# Minibinder mutations against a Spiroplasma PTS EIIB domain

A lone cysteine sits in a loop of the target, followed closely by an alanine, a threonine and an arginine. The protein is a PTS EIIB type-1 domain-containing protein from Spiroplasma, and the binder is a largely helical minibinder of 86 residues. All structures and binding effects here are computed, and none is measured.

Target sequence: MAKIYIKYDNPEQIHNELNQLLGHADAKKATGKKGAKADQIDGYDIKLLRDIIDGLGGDANIKLLDNCATRLRVTVFDASLVDEPKLKTTKALGVKTAGTGVQVIYGPYISSLKPAIEKLWVNHN

Starting binder: SNESEEEKRELKRELKKMIQELIEMIKEFIKKYGKVSEDLIQYLQLLIMLEEYIENASLEELREILREMKEIREDILEGMEEIINQ

Structure prediction before any mutation:
């Protein structure tokens, strides 16, 4: 595991810092649905959406694109093409892979993000 | 906007309790072991996002979040176990 372990002895400070960050940042994410511009779909930058698709191995690697309350639930054709570092650059909180199933954790705004990805996804069944 | 308002209030209260219990479990773990991983911080972040999100969530969204809570808990416990086994 290449995870970084951070020494902390004050969990309340971590909690308070996260509350401050989320109070400012998530209000903006909750409104990312405008889709008004040439380089955006539903308020999301096309570059972000392309990076997500590329991290899943590209348009042709996606067999099924679904979601639950906080995660993309993706079935891919070839799990070896999934690029977890790339997905982490898209602000994913976590990536979990089991066989050809890939879950990418984005949090509760997934209901607006997943349809935006679908609009960019070139379906090559 | 379908509205069993009593069902929404009851489910929000139940979810708030579950979310707060998981937040406290993570905080108690950090205090006990004196360290945390990036993954565990990210789950704490997810829980705080959910705590705010459910205030204005639809009944269907609340049900979907409830359905996922067991999986979230299991992921958190797994992350804690990885730290213990360092």
């Amino acid at each position: 595991m290449a995870k970084i372990y951070i020494k902390y002895d004050n969990p309340e400070q971590i909690h308070n810092e996260l509350n401050q960050l989320l109070g400012h940042a998530d209000a903006k994410k909750a409104t990312g649905k405008k889709g008004a511009k040439a380089d955006q779909i539903d308020g999301y930058d096309i570059k972000l959406l392309r990076d997500i698709i590329d991290g899943l191995g590209g348009d042709a690697n996606i067999k099924l694109l679904d979601n639950c309350a906080t995660r993309l639930r993706v079935t891919v054709f070839d799990a070896s093409l999934v690029d977890e570092p790339k997905l982490k650059t898209t602000k994913a909180l976590g990536v979990k892979t089991a066989g050809t199933g890939v879950q990418v954790i984005y949090g509760p705004y997934i209901s607006s993000l997943k349809p935006a990805i679908e609009k960019l996804w070139v379906n090559h069944n | 906007s379908n509205e069993s308002e009593e069902e929404k209030r009851e489910l929000k209260r139940e979810l708030k309790k579950m979310i707060q219990e998981l937040i406290e479990m993570i905080k108690e773990f950090i205090k006990k072991y004196g360290k945390v991983s990036e993954d565990l911080i990210q789950y704490l972040q997810l829980l705080i996002m959910l705590e705010e999100y459910i205030e204005n969530a639809s009944l269907e969204e609340l049900r979907e979040i409830l359905r996922e809570m067991k999986e979230i808990r299991e992921d958190i416990l797994e992350g804690m176990e990885e730290i213990i086994n360092q």

In the starting model, the binder's third helix faces that loop, at target Cys68 to Arg71, and its second helix lies across target Leu93, Ile105 and Pro108. A short binder strand pairs with target Ile6. Each round mutates the incumbent, the best design so far, and is judged against it.

## Round 1: p.Glu71Leu

With p.Glu71Leu, the binder is predicted to bind more weakly than the incumbent. Binder Glu71, in the third helix, forms salt bridges with target Arg71 and Arg73. Leucine has no charge to offer them and finds no lasting contact. Binder Tyr43 gains a hydrogen bond to target Arg71, which apparently cannot compensate. Glutamate stays.

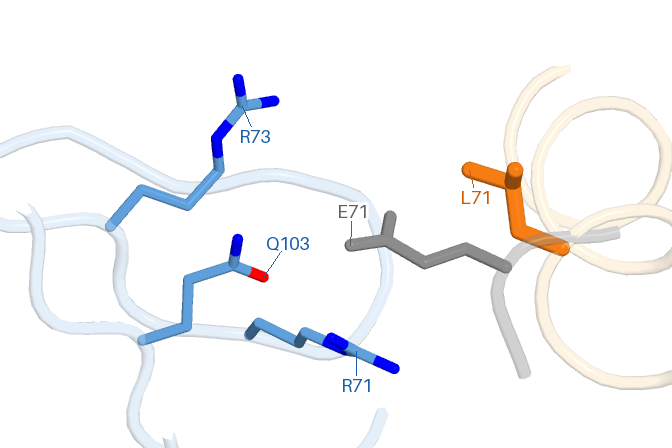
The p.Glu71Leu site with target Arg71, Arg73 and Gln103, showing the old side chain in gray, the new one in orange and target residues in blue. In every panel, a dashed line is a polar contact in that particular model; only those that persist from model to model count as bonds in the text.

## Round 2: p.Glu68Val

In silico, the affinity of p.Glu68Val falls far below the incumbent's. Binder Glu68, also in the third helix, rests against the cysteine loop. It hydrogen-bonds to the backbone of target Ala69 and Thr70 and to the Thr70 side chain, and pairs with target Arg71. Valine still touches Cys68 and Ala69, but its side chain makes no polar bonds. The loop seems to need a group that accepts hydrogen bonds, and the mutation is dropped.

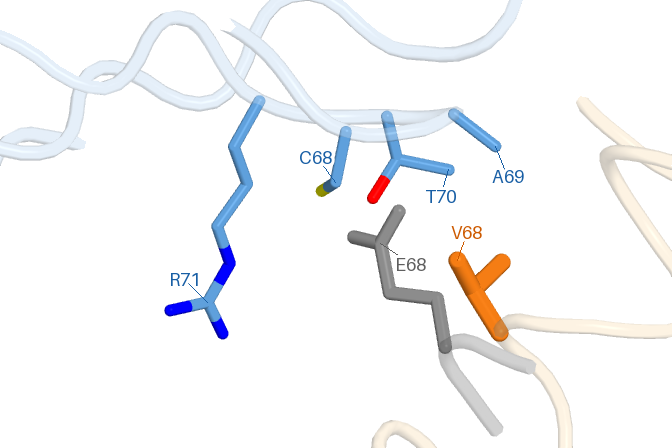
The p.Glu68Val site with target Cys68, Ala69, Thr70 and Arg71.

## Round 3: p.Gln42Met

For p.Gln42Met, the computed effect on complex formation is a gain. Binder Gln42, in the second helix, lies against target Leu93. Methionine keeps that contact and also reaches target Ile105. A flexible, nonpolar chain probably suits these hydrophobic residues better than an amide does. Although binder Glu38 loses its backbone bond to target Ile4 and binder Tyr43 leaves Ile105, this variant becomes the incumbent.

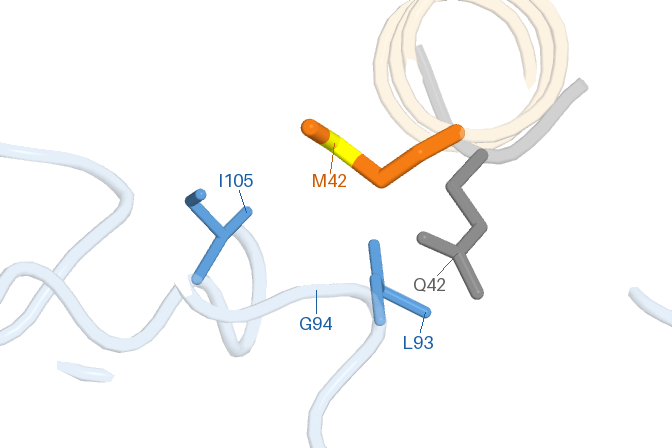
The p.Gln42Met site with target Leu93, Gly94 and Ile105.

## Round 4: p.Leu50Ala

The complex bearing p.Leu50Ala is predicted to be much looser than the incumbent's. Binder Leu50, in the second helix, contacts both target Thr70 and Pro108. Alanine loses the threonine and only grazes the proline, probably leaving a gap where the leucine fits. Leucine is kept.

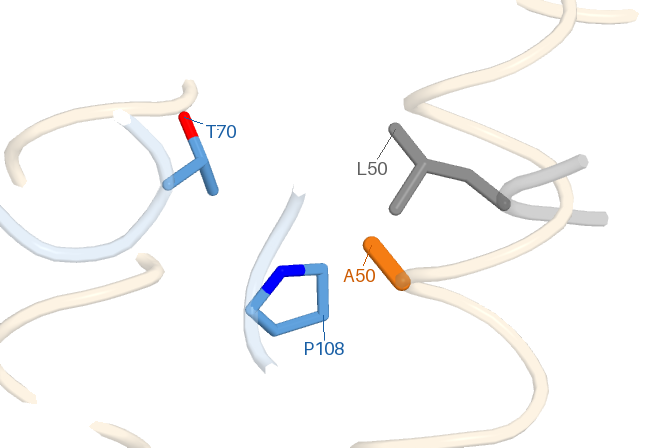
The p.Leu50Ala site with target Thr70 and Pro108.

## Round 5: p.Leu50Trp

Once p.Leu50Trp is introduced, the binder is expected to hold the target far more loosely. The variant cannot be placed reliably on the target, so its contacts are unknown. The indole ring may be too bulky for the space by target Thr70 and Pro108. Together with the alanine result, this suggests a site that is selective for size, and Leu50 remains.

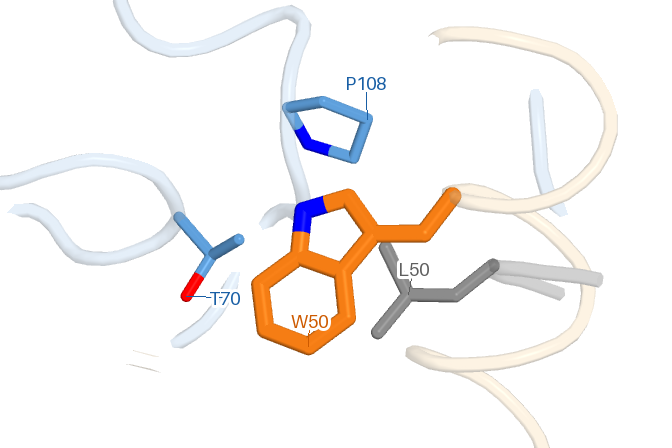
The p.Leu50Trp site with target Thr70 and Pro108.

## Round 6: p.Gln86Arg

The p.Gln86Arg binder is predicted to bind about as strongly as the incumbent. Gln86, the binder's last residue, leans on target Tyr5. Arginine does the same, and its charge finds no new partner. Binder Glu68 loses its close fit against target Ala69, with no evident cost. The incumbent stands.

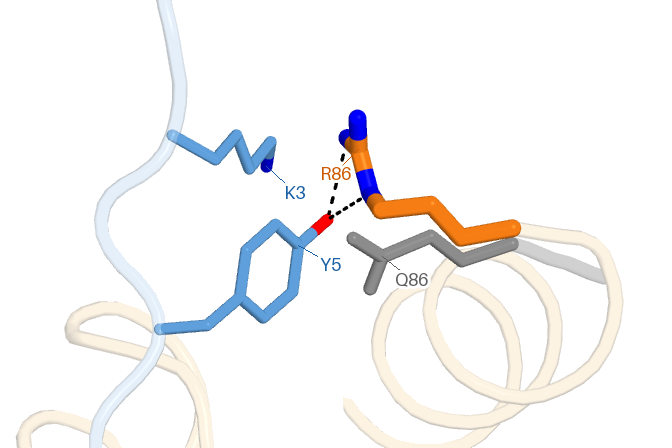
The p.Gln86Arg site with target Lys3 and Tyr5.

## Round 7: p.Gln86Met

The modelled affinity of p.Gln86Met is on par with the incumbent's. Methionine also rests on target Tyr5. Polar, charged and nonpolar chains all make this contact with similar results, so the binder's tip appears undemanding. Glutamine stays.

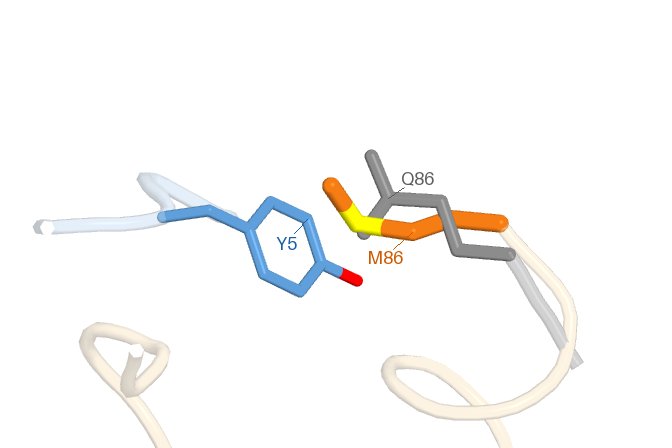
The p.Gln86Met site with target Tyr5.

## Round 8: p.Asp75Glu

The predicted consequence of p.Asp75Glu is stronger binding. Binder Asp75, in the third helix, forms a salt bridge with target Arg71, and glutamate preserves it. Elsewhere, binder Val36 settles against target Ile6 and binder Ile65 against target Ala69, while binder Glu68 eases off Ala69. The extra methylene may let the charges meet with less strain, though the contacts do not establish this. The mutation is carried forward.

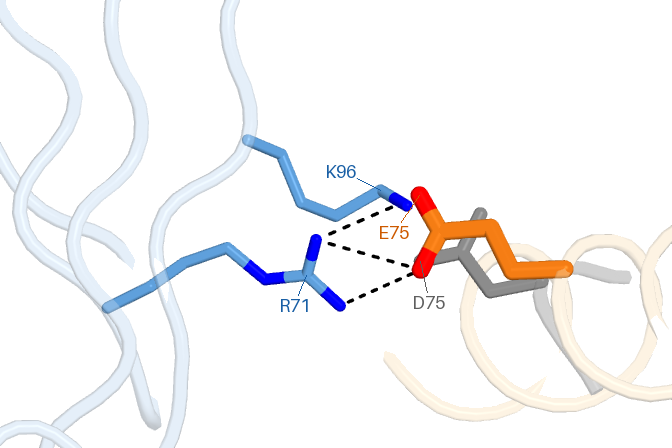
The p.Asp75Glu site with target Arg71 and Lys96.

## Round 9: p.Glu75Gln

The complex with p.Glu75Gln is likely looser than the incumbent's, according to the prediction. Glutamine has nearly glutamate's shape but no charge. The salt bridge to target Arg71 disappears, leaving a faint contact with target Lys96, and a new hydrogen bond from binder Tyr43 to that arginine does not make up for it. Length alone seems insufficient, so Glu75 is retained.

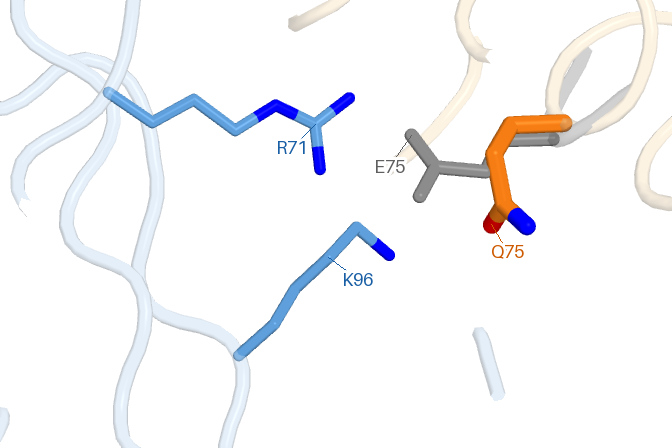
The p.Glu75Gln site with target Arg71 and Lys96.

## Round 10: p.Val36Ala

With p.Val36Ala in place, the binder is expected to bind much as before. Val36, in the binder's short strand, makes a backbone hydrogen bond with target Ile6 and side-chain contacts with Ile6 and Tyr8. Alanine keeps only the backbone bond. Binder Lys27 also loses its hold on target Pro11, Glu12 and His15, so these contacts appear to add little. Valine stays.

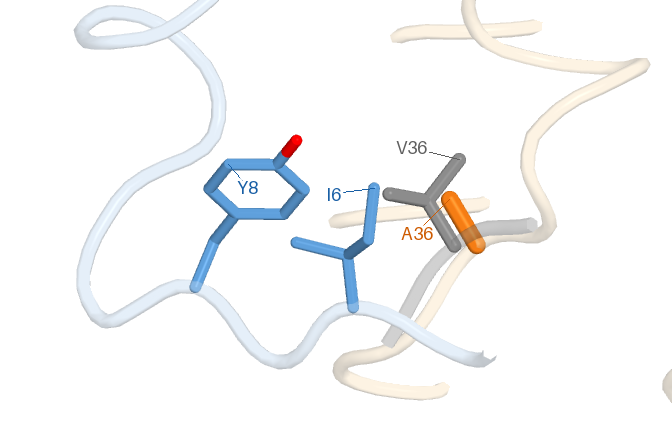
The p.Val36Ala site with target Ile6 and Tyr8.

## Round 11: p.Gln45Glu, p.Ile48Tyr, p.Met49Gln and p.Tyr53Phe

Combining p.Gln45Glu, p.Ile48Tyr, p.Met49Gln and p.Tyr53Phe gives a binder predicted to bind more strongly than the incumbent. All four lie in the second helix. Glu45 keeps glutamine's contact with target Leu93 but loses Leu18. Tyr48 gives up isoleucine's contacts with target His15, Leu18 and Leu22. Gln49 retains target Pro108 while releasing Leu22, Leu93 and Tyr109. Phe53 lies against target Pro108 and Tyr109, as tyrosine does.

Binder Glu52 gains a hydrogen bond to target Tyr109, but the contacts otherwise thin out and do not readily explain the gain. No single mutation can take the credit, and all four enter the incumbent.

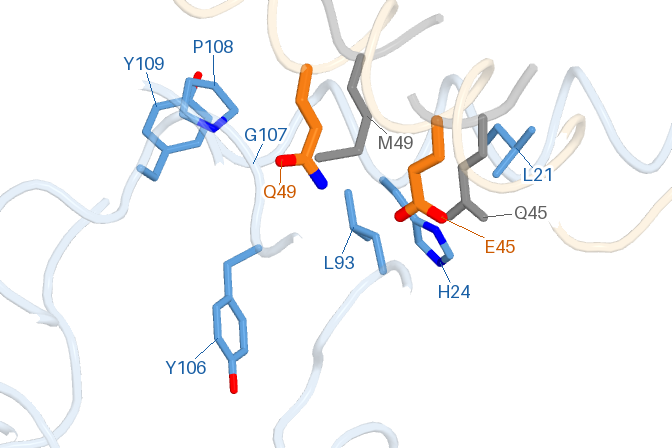
The p.Met49Gln and p.Gln45Glu sites with target residues including Leu93, Tyr106, Pro108 and Tyr109.

## Round 12: p.Ile30Gln, p.Gln49Ser, p.Leu50Asp and p.Phe53Asp

In silico, affinity drops steeply with p.Ile30Gln, p.Gln49Ser, p.Leu50Asp and p.Phe53Asp together, and no trustworthy arrangement of the complex emerges. In the incumbent, Ile30 of the first helix has no lasting target contact. Binder Gln49, Leu50 and Phe53 cover target Pro108, with Leu50 also meeting Thr70 and Phe53 meeting Tyr109. Placing carboxylates on this largely nonpolar surface is a plausible cause, though the mutations cannot be separated. None is kept.

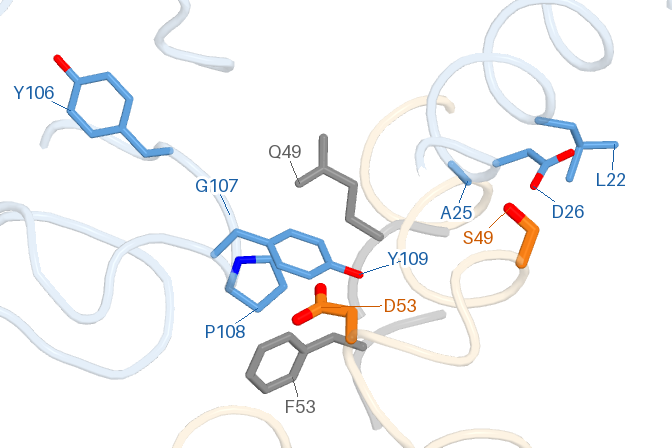
The p.Phe53Asp and p.Gln49Ser sites, with the variant overlaid on the earlier design's pose, near target residues including Tyr106, Pro108 and Tyr109.

## Round 13: p.Glu5Arg, p.Val36Ala, p.Glu52Asp and p.Glu64Ala

For p.Glu5Arg, p.Val36Ala, p.Glu52Asp and p.Glu64Ala together, the computed effect on binding is negligible. Binder position 5, in the first helix, has no lasting target contact with either charge. Ala36 loses target Tyr8 but keeps the backbone bond to Ile6. Asp52 preserves the hydrogen bond to target Tyr109, and position 64, in the third helix, only skims target Ala69 either way. With the main interactions apparently intact, the variant ties and the incumbent stands.

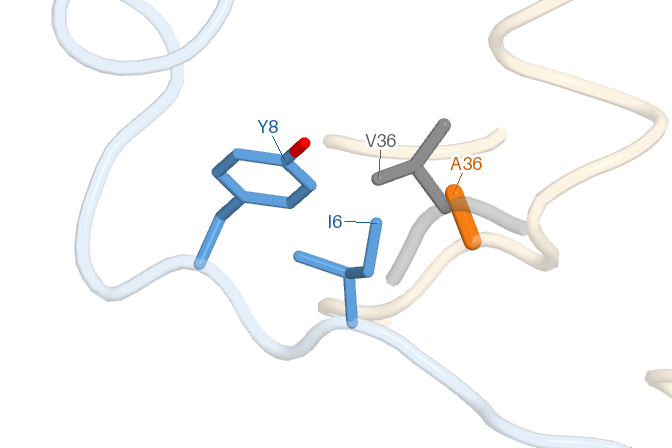
The p.Val36Ala site in the combined variant, with target Ile6 and Tyr8.

## Round 14: p.Val36Ala

The complex bearing p.Val36Ala alone, now on the newer incumbent, is predicted to be about as tight as before. This time alanine loses both the contact with target Tyr8 and the backbone bond, and merely brushes Ile6. Even the strand pairing may therefore contribute little. Valine again stays.

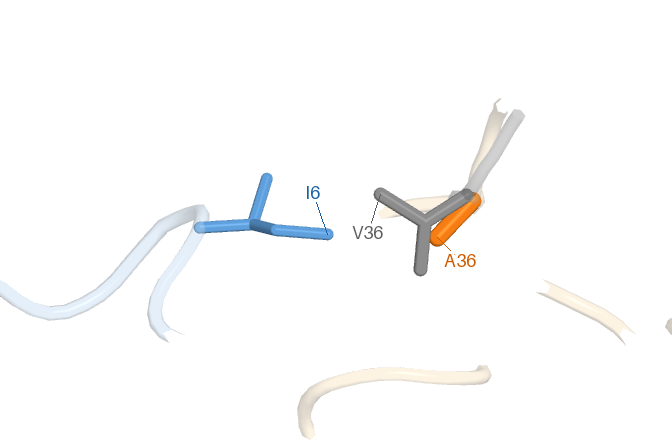
The p.Val36Ala site with target Ile6, the old binder overlaid on the new pose.

## Round 15: p.Tyr48Phe

Once p.Tyr48Phe is made, expected binding is essentially unchanged. Binder Tyr48 has no persistent target contact, whereas phenylalanine, lacking the hydroxyl, meets target Leu22. Binder Glu52 also gains a salt bridge with target Lys29. These additions bring no clear benefit, perhaps because they lie at the rim of the interface, and tyrosine remains.

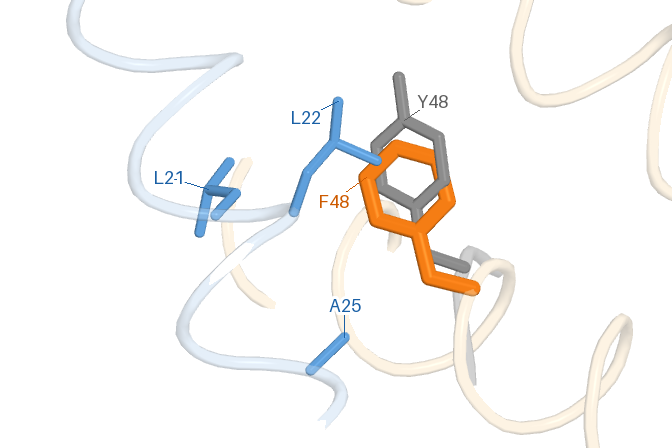
The p.Tyr48Phe site with target Leu21, Leu22 and Ala25.

## Round 16: p.Ile30Met

The p.Ile30Met binder is predicted to bind about as well as the incumbent. Binder Ile30 makes no sustained target contact, while the longer methionine reaches target Tyr8. As at binder position 36, touching this tyrosine seems to matter little. The mutation is not kept.

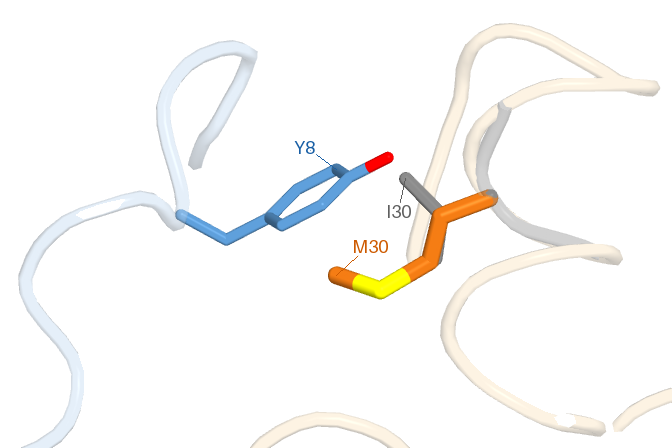
The p.Ile30Met site with target Tyr8, the old binder overlaid on the new pose.

## Round 17: p.Glu75Trp

The modelled affinity of p.Glu75Trp declines sharply relative to the incumbent. Binder Glu75 pairs with target Arg71 and lies against Lys96. Tryptophan touches both and reaches Ile105, but cannot form the salt bridge. Binder Glu71 also loses its bridge to target Arg73, Glu68 its close fit against target Thr70, and Glu52 its bond to target Tyr109. The ring probably adds crowding to the loss of charge already seen with glutamine. Glutamate stays.

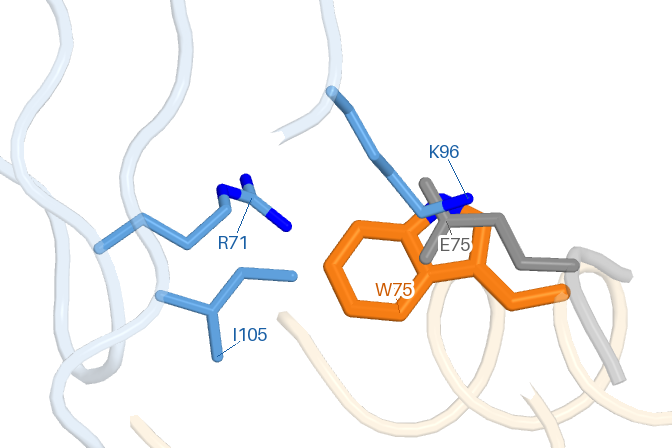
The p.Glu75Trp site with target Arg71, Lys96 and Ile105.

## Round 18: p.Ile41Lys, p.Gln49Gly, p.Glu52Val and p.Glu64Tyr

The predicted consequence of p.Ile41Lys, p.Gln49Gly, p.Glu52Val and p.Glu64Tyr together is a large loss of binding. In the binder's second helix, Lys41 trades a faint contact with target Ile6 for one with Tyr8, Gly49 hardly reaches target Pro108, and Val52 loses the bond to target Tyr109. Tyr64 goes from glutamate's light touch on target Ala69 to lying against Cys68 and Ala69 and bonding to the Asn67 backbone.

The binder shifts on the target, and its Glu71 parts from target Arg71. Glycine may also weaken the helix, but no one mutation can be blamed. The set is discarded.

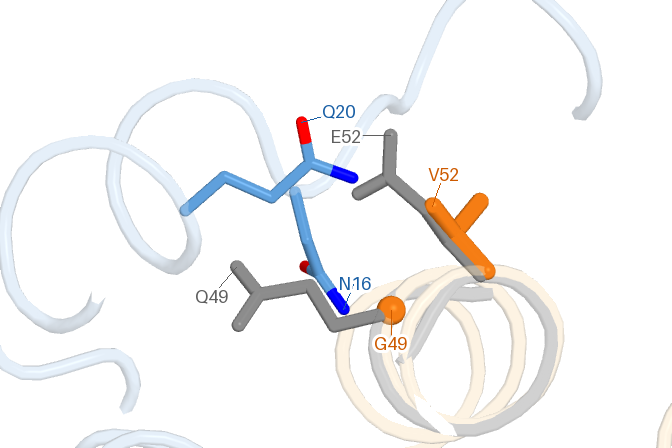
The p.Gln49Gly and p.Glu52Val sites with target Asn16 and Gln20, the old binder overlaid on the new pose.

## Round 19: p.Glu68Lys

The complex with p.Glu68Lys is predicted to be far looser than the incumbent's, and its geometry is too uncertain to read contacts from. Binder Glu68 bonds to target Ala69 and Thr70 and pairs with target Arg71. Lysine cannot accept those hydrogen bonds and would probably repel the arginine. Like the valine result, this points to a need for the carboxylate, and Glu68 is retained.

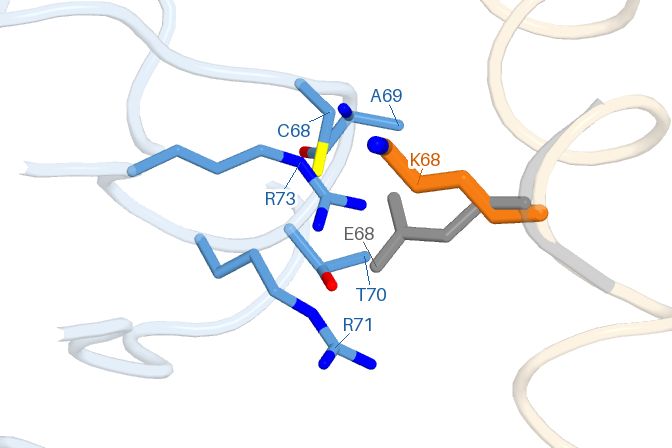
The p.Glu68Lys site, with the variant overlaid on the earlier design's pose, near target Cys68, Ala69, Thr70, Arg71 and Arg73.

## The final design

The best design is the one from round 11, carrying p.Gln42Met, p.Gln45Glu, p.Ile48Tyr, p.Met49Gln, p.Tyr53Phe and p.Asp75Glu. It is predicted to bind far better than the starting binder, and its interface is modelled with confidence.

Final binder: SNESEEEKRELKRELKKMIQELIEMIKEFIKKYGKVSEDLIMYLELLYQLEEFIENASLEELREILREMKEIREEILEGMEEIINQ

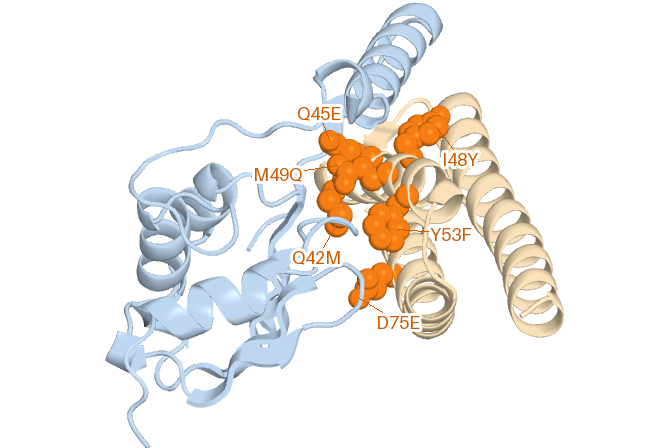
The whole final complex, with the target in pale blue, the binder in pale orange and side chains that differ from the start as orange spheres.

## What the target wants from a binder

The predictions favor a row of glutamates on the binder's third helix. Glu68 bonds to the target's Ala69–Thr70 loop and Arg71, Glu71 bridges target Arg71 and Arg73, and Glu75 pairs with target Arg71 beside Lys96. At position 75, glutamate does better than aspartate.

On the second helix, they favor well-fitted nonpolar side chains: methionine at 42 against target Leu93 and Ile105, and leucine at 50 against target Thr70 and Pro108. Binder Leu46 and Phe53 extend this surface, and Glu52 bonds to target Tyr109, although none is tested alone. Binder positions 30, 36, 48 and 86 tolerate the single mutations tried, and added contact with target Tyr8 or Leu22 brings no clear predicted gain.

The predictions argue against removing or reversing the charge at binder positions 68, 71 and 75, placing a bulky ring at 75, or making residue 50 much smaller or larger than leucine. More tentatively, they also disfavor acidic side chains over target Pro108.